Mutations in a minibinder against a DUF2190 family protein

The target is a DUF2190 family protein from a Verrucomicrobiaceae bacterium, possibly a single domain of it, with this sequence: MVTKEGLTDLLATEAAEGILVDAAGVAIASASALPFGAVIRSDDPDGLSTVALPGYDGILELKCHSAAGTINKGTLLVSHGNGTVKADSGTGVRVVVGRAMEAGANNMLLKAILFSIPIIYTS

The starting design is an 88-residue minibinder: SRRNIVRIEKNGEVFEIDPEEFERRREELREFLRELIEEIGGDDERFQFIYEQIVEVLSLPPEYEFEMDIRIRGRKLLGIVRFRRRSH

Backbone model:
């Protein structure tokens, strides 16, 4: 894992650890948006952010939505639409981003894996 | 000392490309990445997904500074992007 060389400041981002972001480092804004990656380290005052790409080898943390409810270990995770995740409902338009590696709850930084390619359901 | 760069490393071999040379070297990048993804057992979908992510980073507006690092370790692809947006 390489996290240090060529550090870059993100002056306009407010994305915290565990937030799914677009290629510009901004929290994704819809449940159907394809995440570029997830923030694994953020230092807001100096703008430095590290974003892990899908398929990142290892367990990282994803932020559960404030109304995600109980998430069982091993369930699929979908984008809520504001950079947070929730358990996959199994129906409808959604983007499956990974899998829970522990039980999750509202607002939790949840240990998870990111899939190498998010799964997009359009209907 | 900082510069916008995409760096891809496999077995000590390093491929680097910046936004200014991207148009000229686009096909070179595609071929290098395709070979890399094939070596780790990835399919065309994996290749296309990673390639589009690289293109998105190389196409960031000029106020962004970035460094994208992609490494192969064993049969796994490890990728991160570090970036900032310069203030106005």
């Amino acid at each position: 894992m390489v996290t240090k060389e060529g550090l870059t400041d993100l002056l306009a981002t407010e994305a915290a650890e565990g937030i799914l972001v677009d290629a510009a480092g901004v929290a994704i804004a819809s449940a159907s948006a394809l995440p570029f990656g997830a923030v694994i380290r953020s230092d807001d005052p100096d703008g430095l952010s590290t974003v892990a790409l899908p398929g990142y080898d290892g367990i990282l943390e994803l932020k559960c939505h404030s109304a995600a409810g109980t998430i069982n270990k091993g369930t699929l995770l979908v984008s809520h639409g504001n950079g947070t995740v929730k358990a996959d409902s199994g129906t409808g338009v959604r983007v499956v981003v990974g899998r829970a590696m522990e039980a999750g709850a509202n607002n939790m930084l949840l240990k998870a894996i990111l899939f190498s390619i998010p799964i997009i359901y359009t209907s | 000392s900082r510069r916008n760069i995409v760096r891809i490393e496999k077995n000590g071999e390093v491929f680097e490309i910046d936004p200014e040379e991207f148009e000229r070297r686009r096909e070179e990048l595609r071929e290098f990445l395709r070979e890399l993804i094939e070596e780790i057992g990835g399919d065309d979908e994996r290749f296309q997904f990673i390639y589009e992510q690289i293109v998105e980073v190389l196409s960031l507006p000029p106020e962004y500074e970035f460094e994208m690092d992609i490494r192969i370790r064993g049969r796994k692809l490890l990728g991160i992007v570090r970036f900032r947006r310069r203030s106005h």

All structures and outcomes here come from computational prediction, and none has been tested by experiment.

The site combines target strands with their surrounding loops. In the starting model, the binder's fourth strand pairs with the target backbone, G79 with target L53 and V81 with target V51. The binder's second helix lies alongside, placing F49 against target L34, P54 and P118, and Q53 and V57 against target F36. Binder E56, L60 and Y64 cover the target loop at A23 and A24, while binder K76 forms a salt bridge with target D57. Each round mutates the best design so far, called the parent.

In round 1, with K10V, the binder is predicted to hold the target less firmly. K10, in the binder's first strand, has no stable contact with the target, yet the valine variant cannot be placed reliably. The contacts do not explain the loss, and K10 stays.

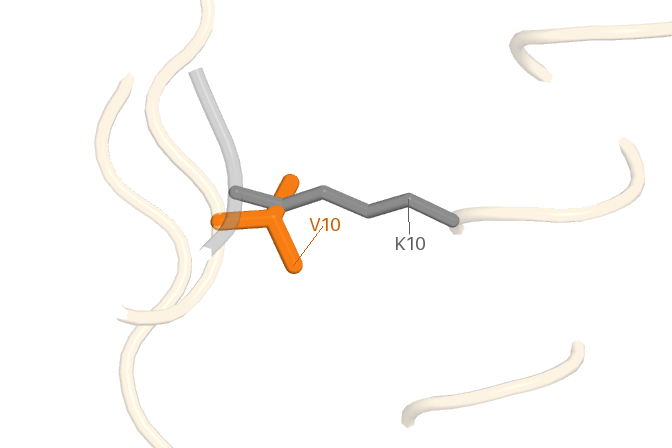
K10V, with no target residue near enough to draw; close-ups show the old side chain in gray, the new one in orange and any target residues in blue. The close-ups each come from a single predicted structure, whose polar contacts are dashed; a bond that most other predictions lack is treated as absent in the text.

In round 2, predicted binding with F49Y worsens sharply. The parent's F49 rests among the nonpolar target residues L34, P54 and P118, whereas the variant has no dependable bound position. Tyrosine adds only a hydroxyl, which may be too polar or too bulky for this patch. The mutation is dropped.

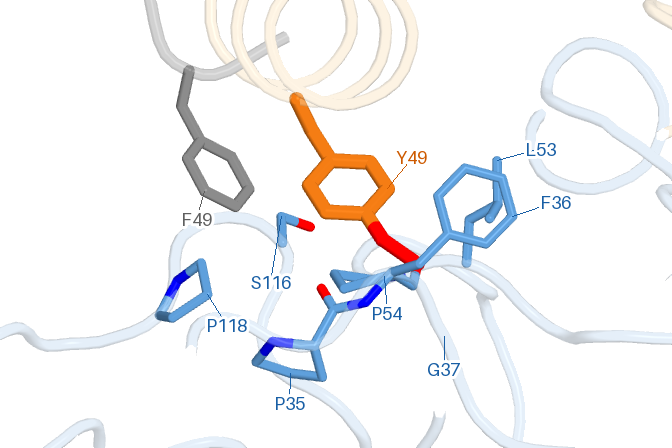
F49Y beside target F36, L53, P54, S116 and P118.

In round 3, the I40V substitution is roughly neutral with respect to predicted affinity. This position in the binder's first helix makes no lasting target contact with either side chain, so removing a methylene probably goes unfelt at the interface. The parent is kept.

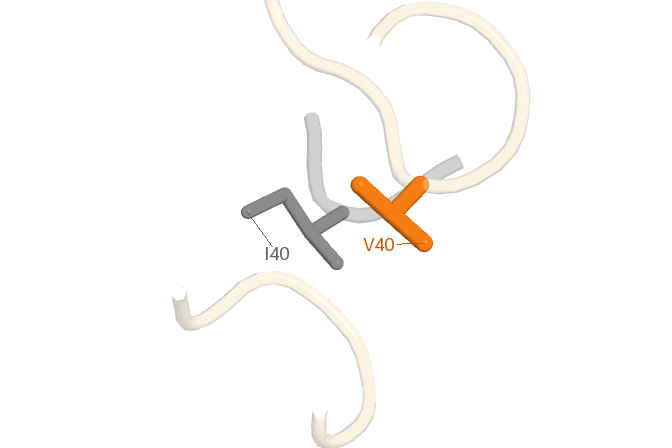
I40V, with no target residue within drawing distance.

In round 4, Q53A leaves the modelled interaction essentially undisturbed. Q53, in the binder's second helix, lies against target F36 and hydrogen-bonds to its backbone, while alanine keeps only the packing. Elsewhere, binder M68 gains contact with target L53 and binder F49 loses target L34. The hydrogen bond seems either dispensable or offset by this adjustment. Q53 is retained.

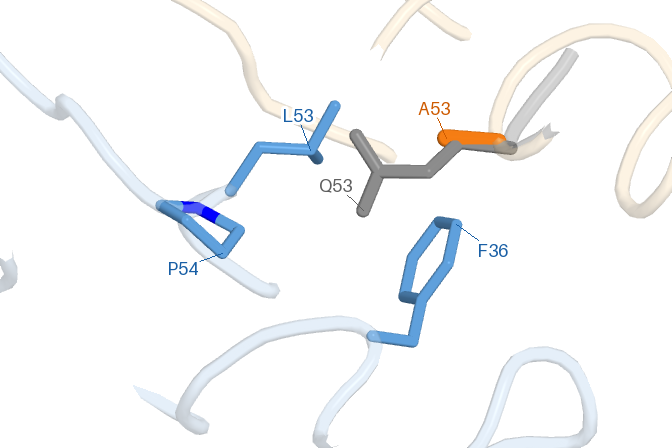
Q53A with target F36, L53 and P54.

In round 5, with R46M, the binder is expected to grip the target less firmly. R46 reaches from the binder's second helix to target I117, and the variant's placement is uncertain. Methionine could in principle supply similar nonpolar contact, so arginine's length or charge may matter. The parent stands.

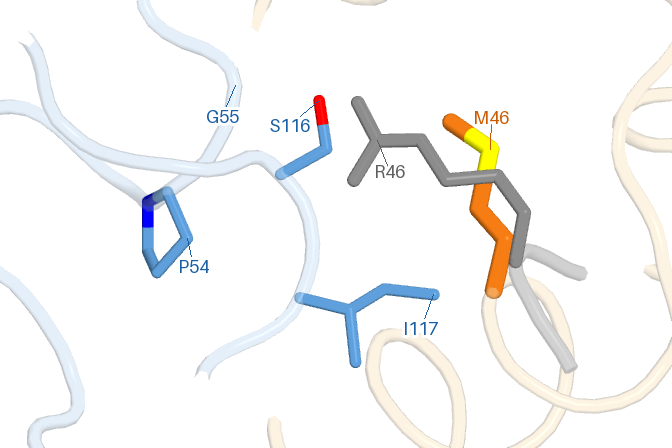
R46M near target P54, G55, S116 and I117.

In round 6, computed binding with E65H/R71Y/R82E/R84L worsens greatly. In the parent's third strand, E65 and R71 only graze target T8 and V2, respectively. In its fourth, R82 lies against target L7 and T50, close to the like charge of target R41, and R84 meets target T8 and D9. Reversing the charge at 82 might relieve repulsion, but no reliable complex emerges. No single mutation can be blamed, and all are discarded.

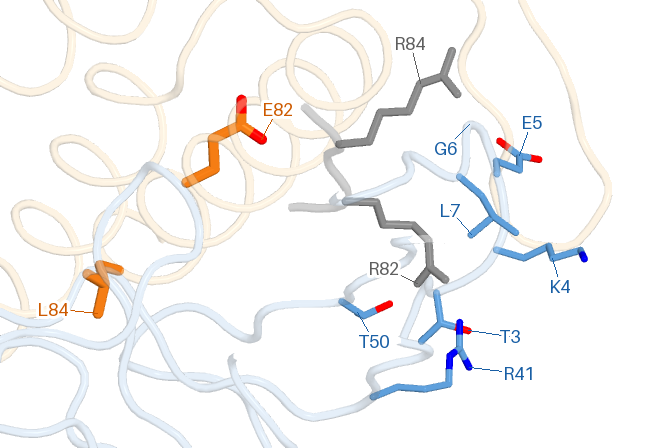
R82E/R84L superposed on the parent's pose, with target residues including L7, R41 and T50.

In round 7, the G79A substitution greatly reduces predicted affinity. Binder G79 shares a backbone hydrogen bond with target L53, and the alanine variant finds no clear position on the target. A methyl group may obstruct the close approach of the chains or disfavor a backbone shape open to glycine. G79 stays.

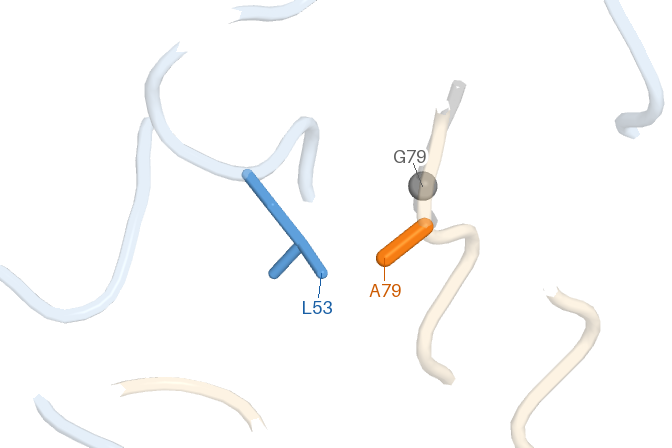
G79A laid onto the parent's pose beside target L53.

In round 8, due to E67D/L78V/R82M/R84L, the modelled interaction is undermined. In the parent, E67 touches target G6 and L78 touches target D57, while R82 and R84 lie along target L7 to D9 and T50. The variant shortens the first pair and removes the charges of the second, and its binding geometry is unresolved. The effects cannot be separated, and none of the mutations is kept.

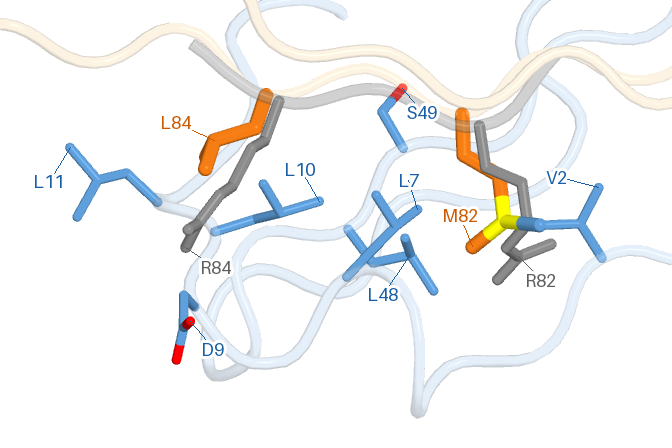
R82M/R84L among target V2, L7, D9, L10, L11, L48 and S49.

In round 9, with F83P, the binder is predicted to hold the target far less firmly. F83 projects from the binder's fourth strand toward target L10, A24, G25 and V51, and no trustworthy arrangement is found with proline. Proline lacks a backbone NH and fits poorly within strands, so it probably distorts the pairing segment. The parent is unchanged.

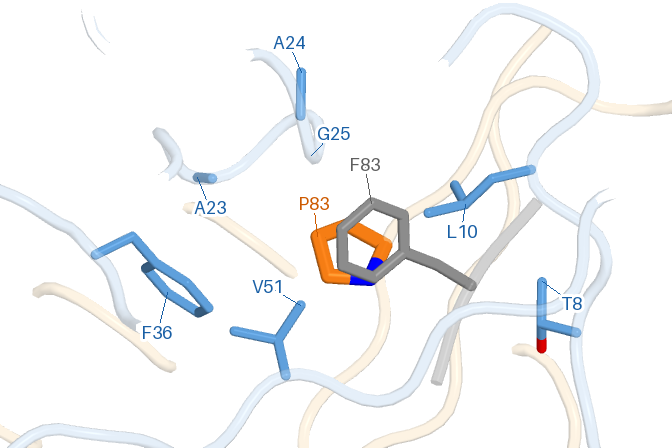
F83P superposed on the parent's pose, with target L10, A24, G25, F36 and V51.

In round 10, predicted binding with R82K worsens. Lysine preserves the charge of binder R82, but the variant cannot be positioned with confidence. Arginine's longer reach and flat guanidinium group may fit better against target L7 and T50. R82 remains.

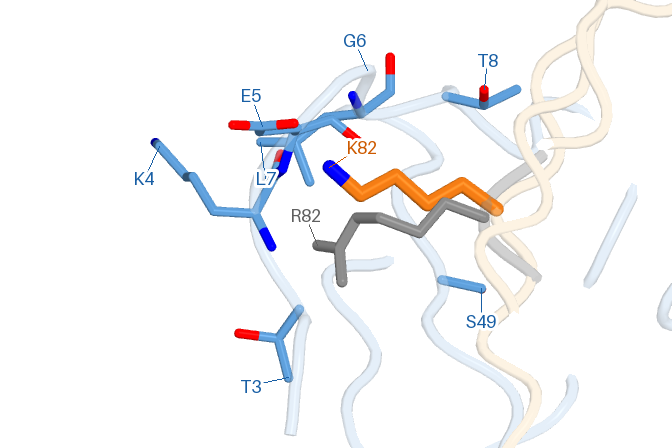
R82K laid onto the parent's pose, near target T3 to T8 and S49.

In round 11, the E56Q substitution enhances predicted affinity for the target. This residue in the binder's second helix rests against target A23 both before and after, so its contacts do not account for the gain. A neutral amide may be cheaper than a carboxylate to shield from water beside an alanine. The variant becomes the parent.

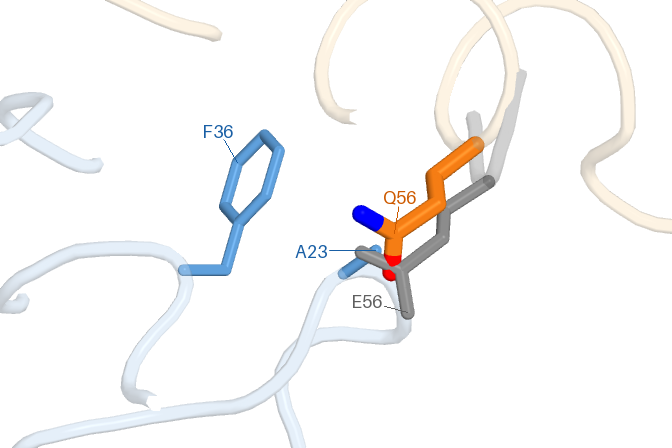
E56Q next to target A23 and F36.

In round 12, due to R46M/Q56E/K76A/F83D, the computed interaction is severely undermined. In the parent, R46 meets target I117, Q56 meets target A23 and K76 pairs with target D57. Binder F83 now contacts target A24, G25, S49 and V51, with a backbone hydrogen bond to S49. The variant has no well-defined complex. R46M was unfavorable alone and Q56E reverses the previous gain, while removing the salt bridge and putting a charge near target V51 may add to the cost. The set is rejected.

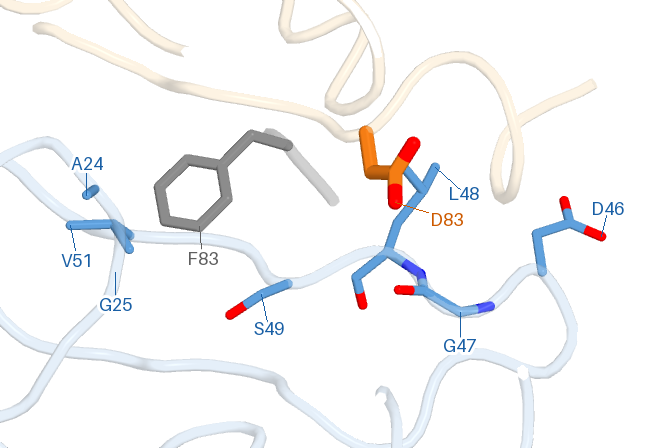
F83D superposed on the parent's pose, with target A24, G25, D46 to S49 and V51.

In round 13, with G79F/R82T/F83N/R85M, the binder is expected to hold the target much more weakly. These positions all lie in the binder's fourth strand, where G79 and F83 bond to the target backbone, R82 touches target T50 and R85 touches target L10. The variant's contacts cannot be established. Since even alanine was costly at 79, phenylalanine there is a plausible cause, though it is not isolated. The parent is kept.

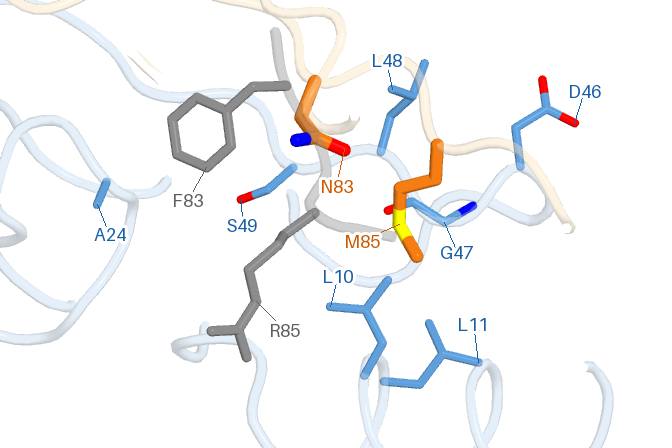
F83N/R85M laid onto the parent's pose, with target L10, L11, A24 and D46 to S49.

In round 14, modelled binding with L60M worsens markedly. L60 sits in a binder loop against target A24, and the methionine variant lacks a convincing bound arrangement. Both side chains are nonpolar, which suggests that leucine's branched shape matters, either at the interface or within the binder. L60 stays.

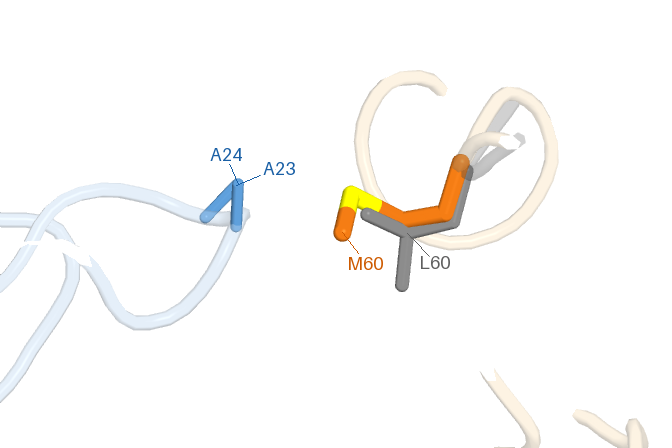
L60M beside target A23 and A24.

In round 15, the I80M/R84S/R85I/R86W substitutions strongly reduce predicted affinity. The parent's I80 lies against target T50 and Y56, and its R84 contacts target G47 and L48 while hydrogen-bonding to the backbone of target D46. Binder R85 meets target L10, which R86 in the following loop only brushes. The variant is not reliably placed. Losing the strand-favoring isoleucine or the arginine's hydrogen bond could each contribute, and the set is dropped.

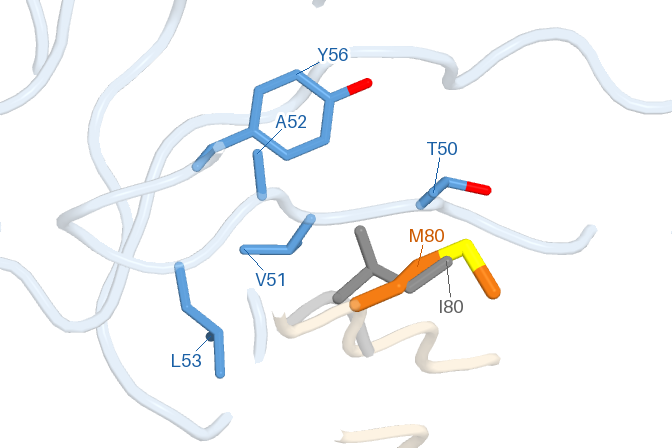
I80M superposed on the parent's pose, with target T50 to L53 and Y56.

In round 16, due to Y64W, the predicted interaction is badly undermined. Y64, in the binder's third strand, rests on target A24 and hydrogen-bonds to its backbone. With tryptophan, the binding geometry becomes uncertain. The larger ring has no hydroxyl and probably cannot reproduce that bond in the same space. Y64 is retained.

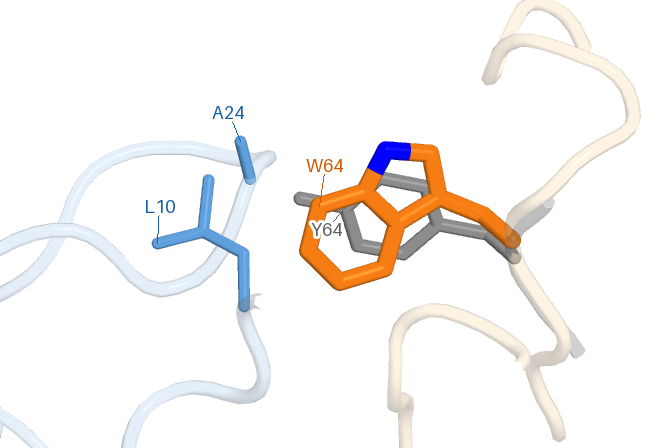
Y64W near target L10 and A24.

In round 17, with L78F, the binder is predicted to hold the target about as firmly. L78, in the binder's fourth strand, touches target D57, and phenylalanine extends the contact to target Y56. Meanwhile, binder L60 loses contact with target A24, so the changes may cancel. Position 78 appears to have room for a ring, but the parent stands.

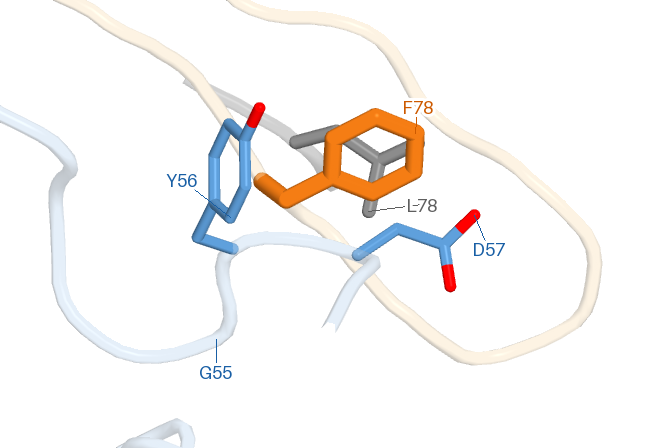
L78F with target G55, Y56 and D57.

In round 18, computed binding with F83M improves. Binder M83 keeps the backbone hydrogen bond to target S49 but gives up the packing that phenylalanine made with target A24, G25, S49 and V51. The contacts therefore do not explain the gain. One possibility is that a slimmer, flexible side chain lets the strand settle more comfortably, without the backbone constraint of proline. F83M is carried forward.

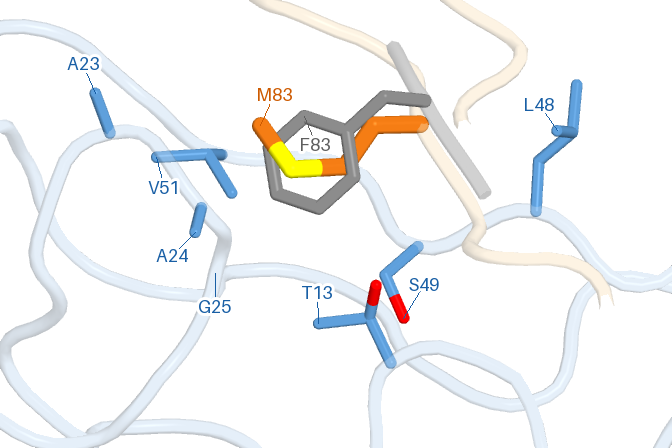
F83M among target T13, A23, A24, G25, L48, S49 and V51.

In round 19, the K10V/L77K/L78N/S87R substitutions enhance predicted affinity. In the binder's fourth strand, L77 only skimmed target G55, whereas K77 hydrogen-bonds to the backbone of target P54. Binder N78 keeps the contact with target D57, adds a hydrogen bond to its backbone and reaches target Y56. In the binder's terminal loop, R87 retains serine's contact with target L11 and bonds through its own backbone to target T8. Binder I70 and V81 both gain contact with target L53, while binder K76 loses its packing and salt bridge with target D57.

The new hydrogen bonds plausibly outweigh that loss, although no mutation can be credited individually. Binder V10 makes no stable target contact, and its unfavorable result in round 1 suggests that it may simply be tolerated here. The whole set is kept.

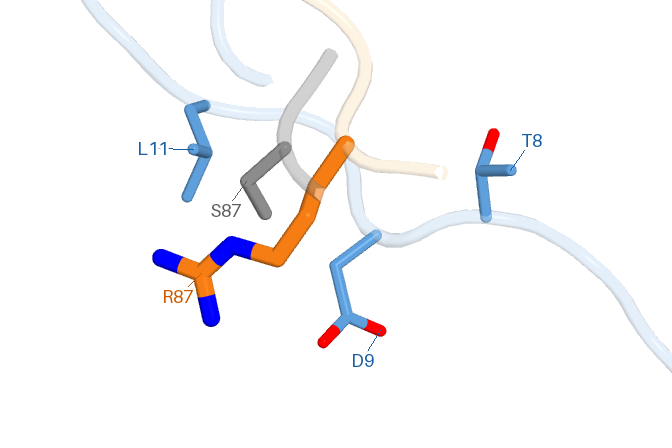
S87R beside target T8, D9 and L11.

The best design overall is that of round 19, which carries K10V/E56Q/L77K/L78N/F83M/S87R. It has a confidently modelled interface and is predicted to bind far better than the starting design. Its sequence is: SRRNIVRIEVNGEVFEIDPEEFERRREELREFLRELIEEIGGDDERFQFIYEQIVQVLSLPPEYEFEMDIRIRGRKKNGIVRMRRRRH

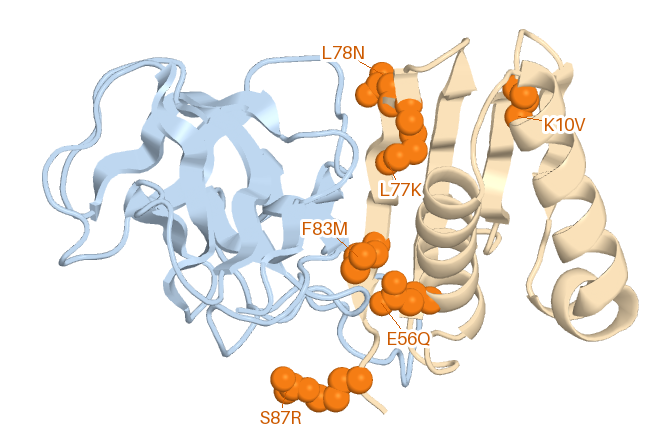
The final complex, with the target in pale blue, the binder in pale orange and the side chains that differ from the start as orange spheres.

Against this target, the predictions favor a binder strand held by backbone hydrogen bonds, from binder G79, V81, M83 and R85 to target L53, V51, S49 and L11, respectively. Glycine is preferred to alanine at binder position 79, and methionine to phenylalanine at 83, where it ends up against target T13. Binder I80 and V81 supply branched nonpolar side chains for target T50 and Y56 and for target F36 and L53, and binder R84 reaches the backbone of target D46, though none of these was varied alone. Toward the ends of the strand, the polar binder residues K77, N78 and R87 are favored as a group, even without the salt bridge to target D57.

Beside the strand, the predictions favor phenylalanine at binder position 49, against target P54, I117 and P118. Over target A23 and A24, they favor a neutral amide at binder position 56, leucine at 60 and a hydrogen-bonding tyrosine at 64. Binder Q53 and V57 cover target F36, and position 53 also accepts alanine. The changes to avoid are proline at 83, added bulk at 79, and the seemingly conservative F49Y, L60M and Y64W, all of which bring large predicted losses. R46M and R82K are also disfavored, though less severely.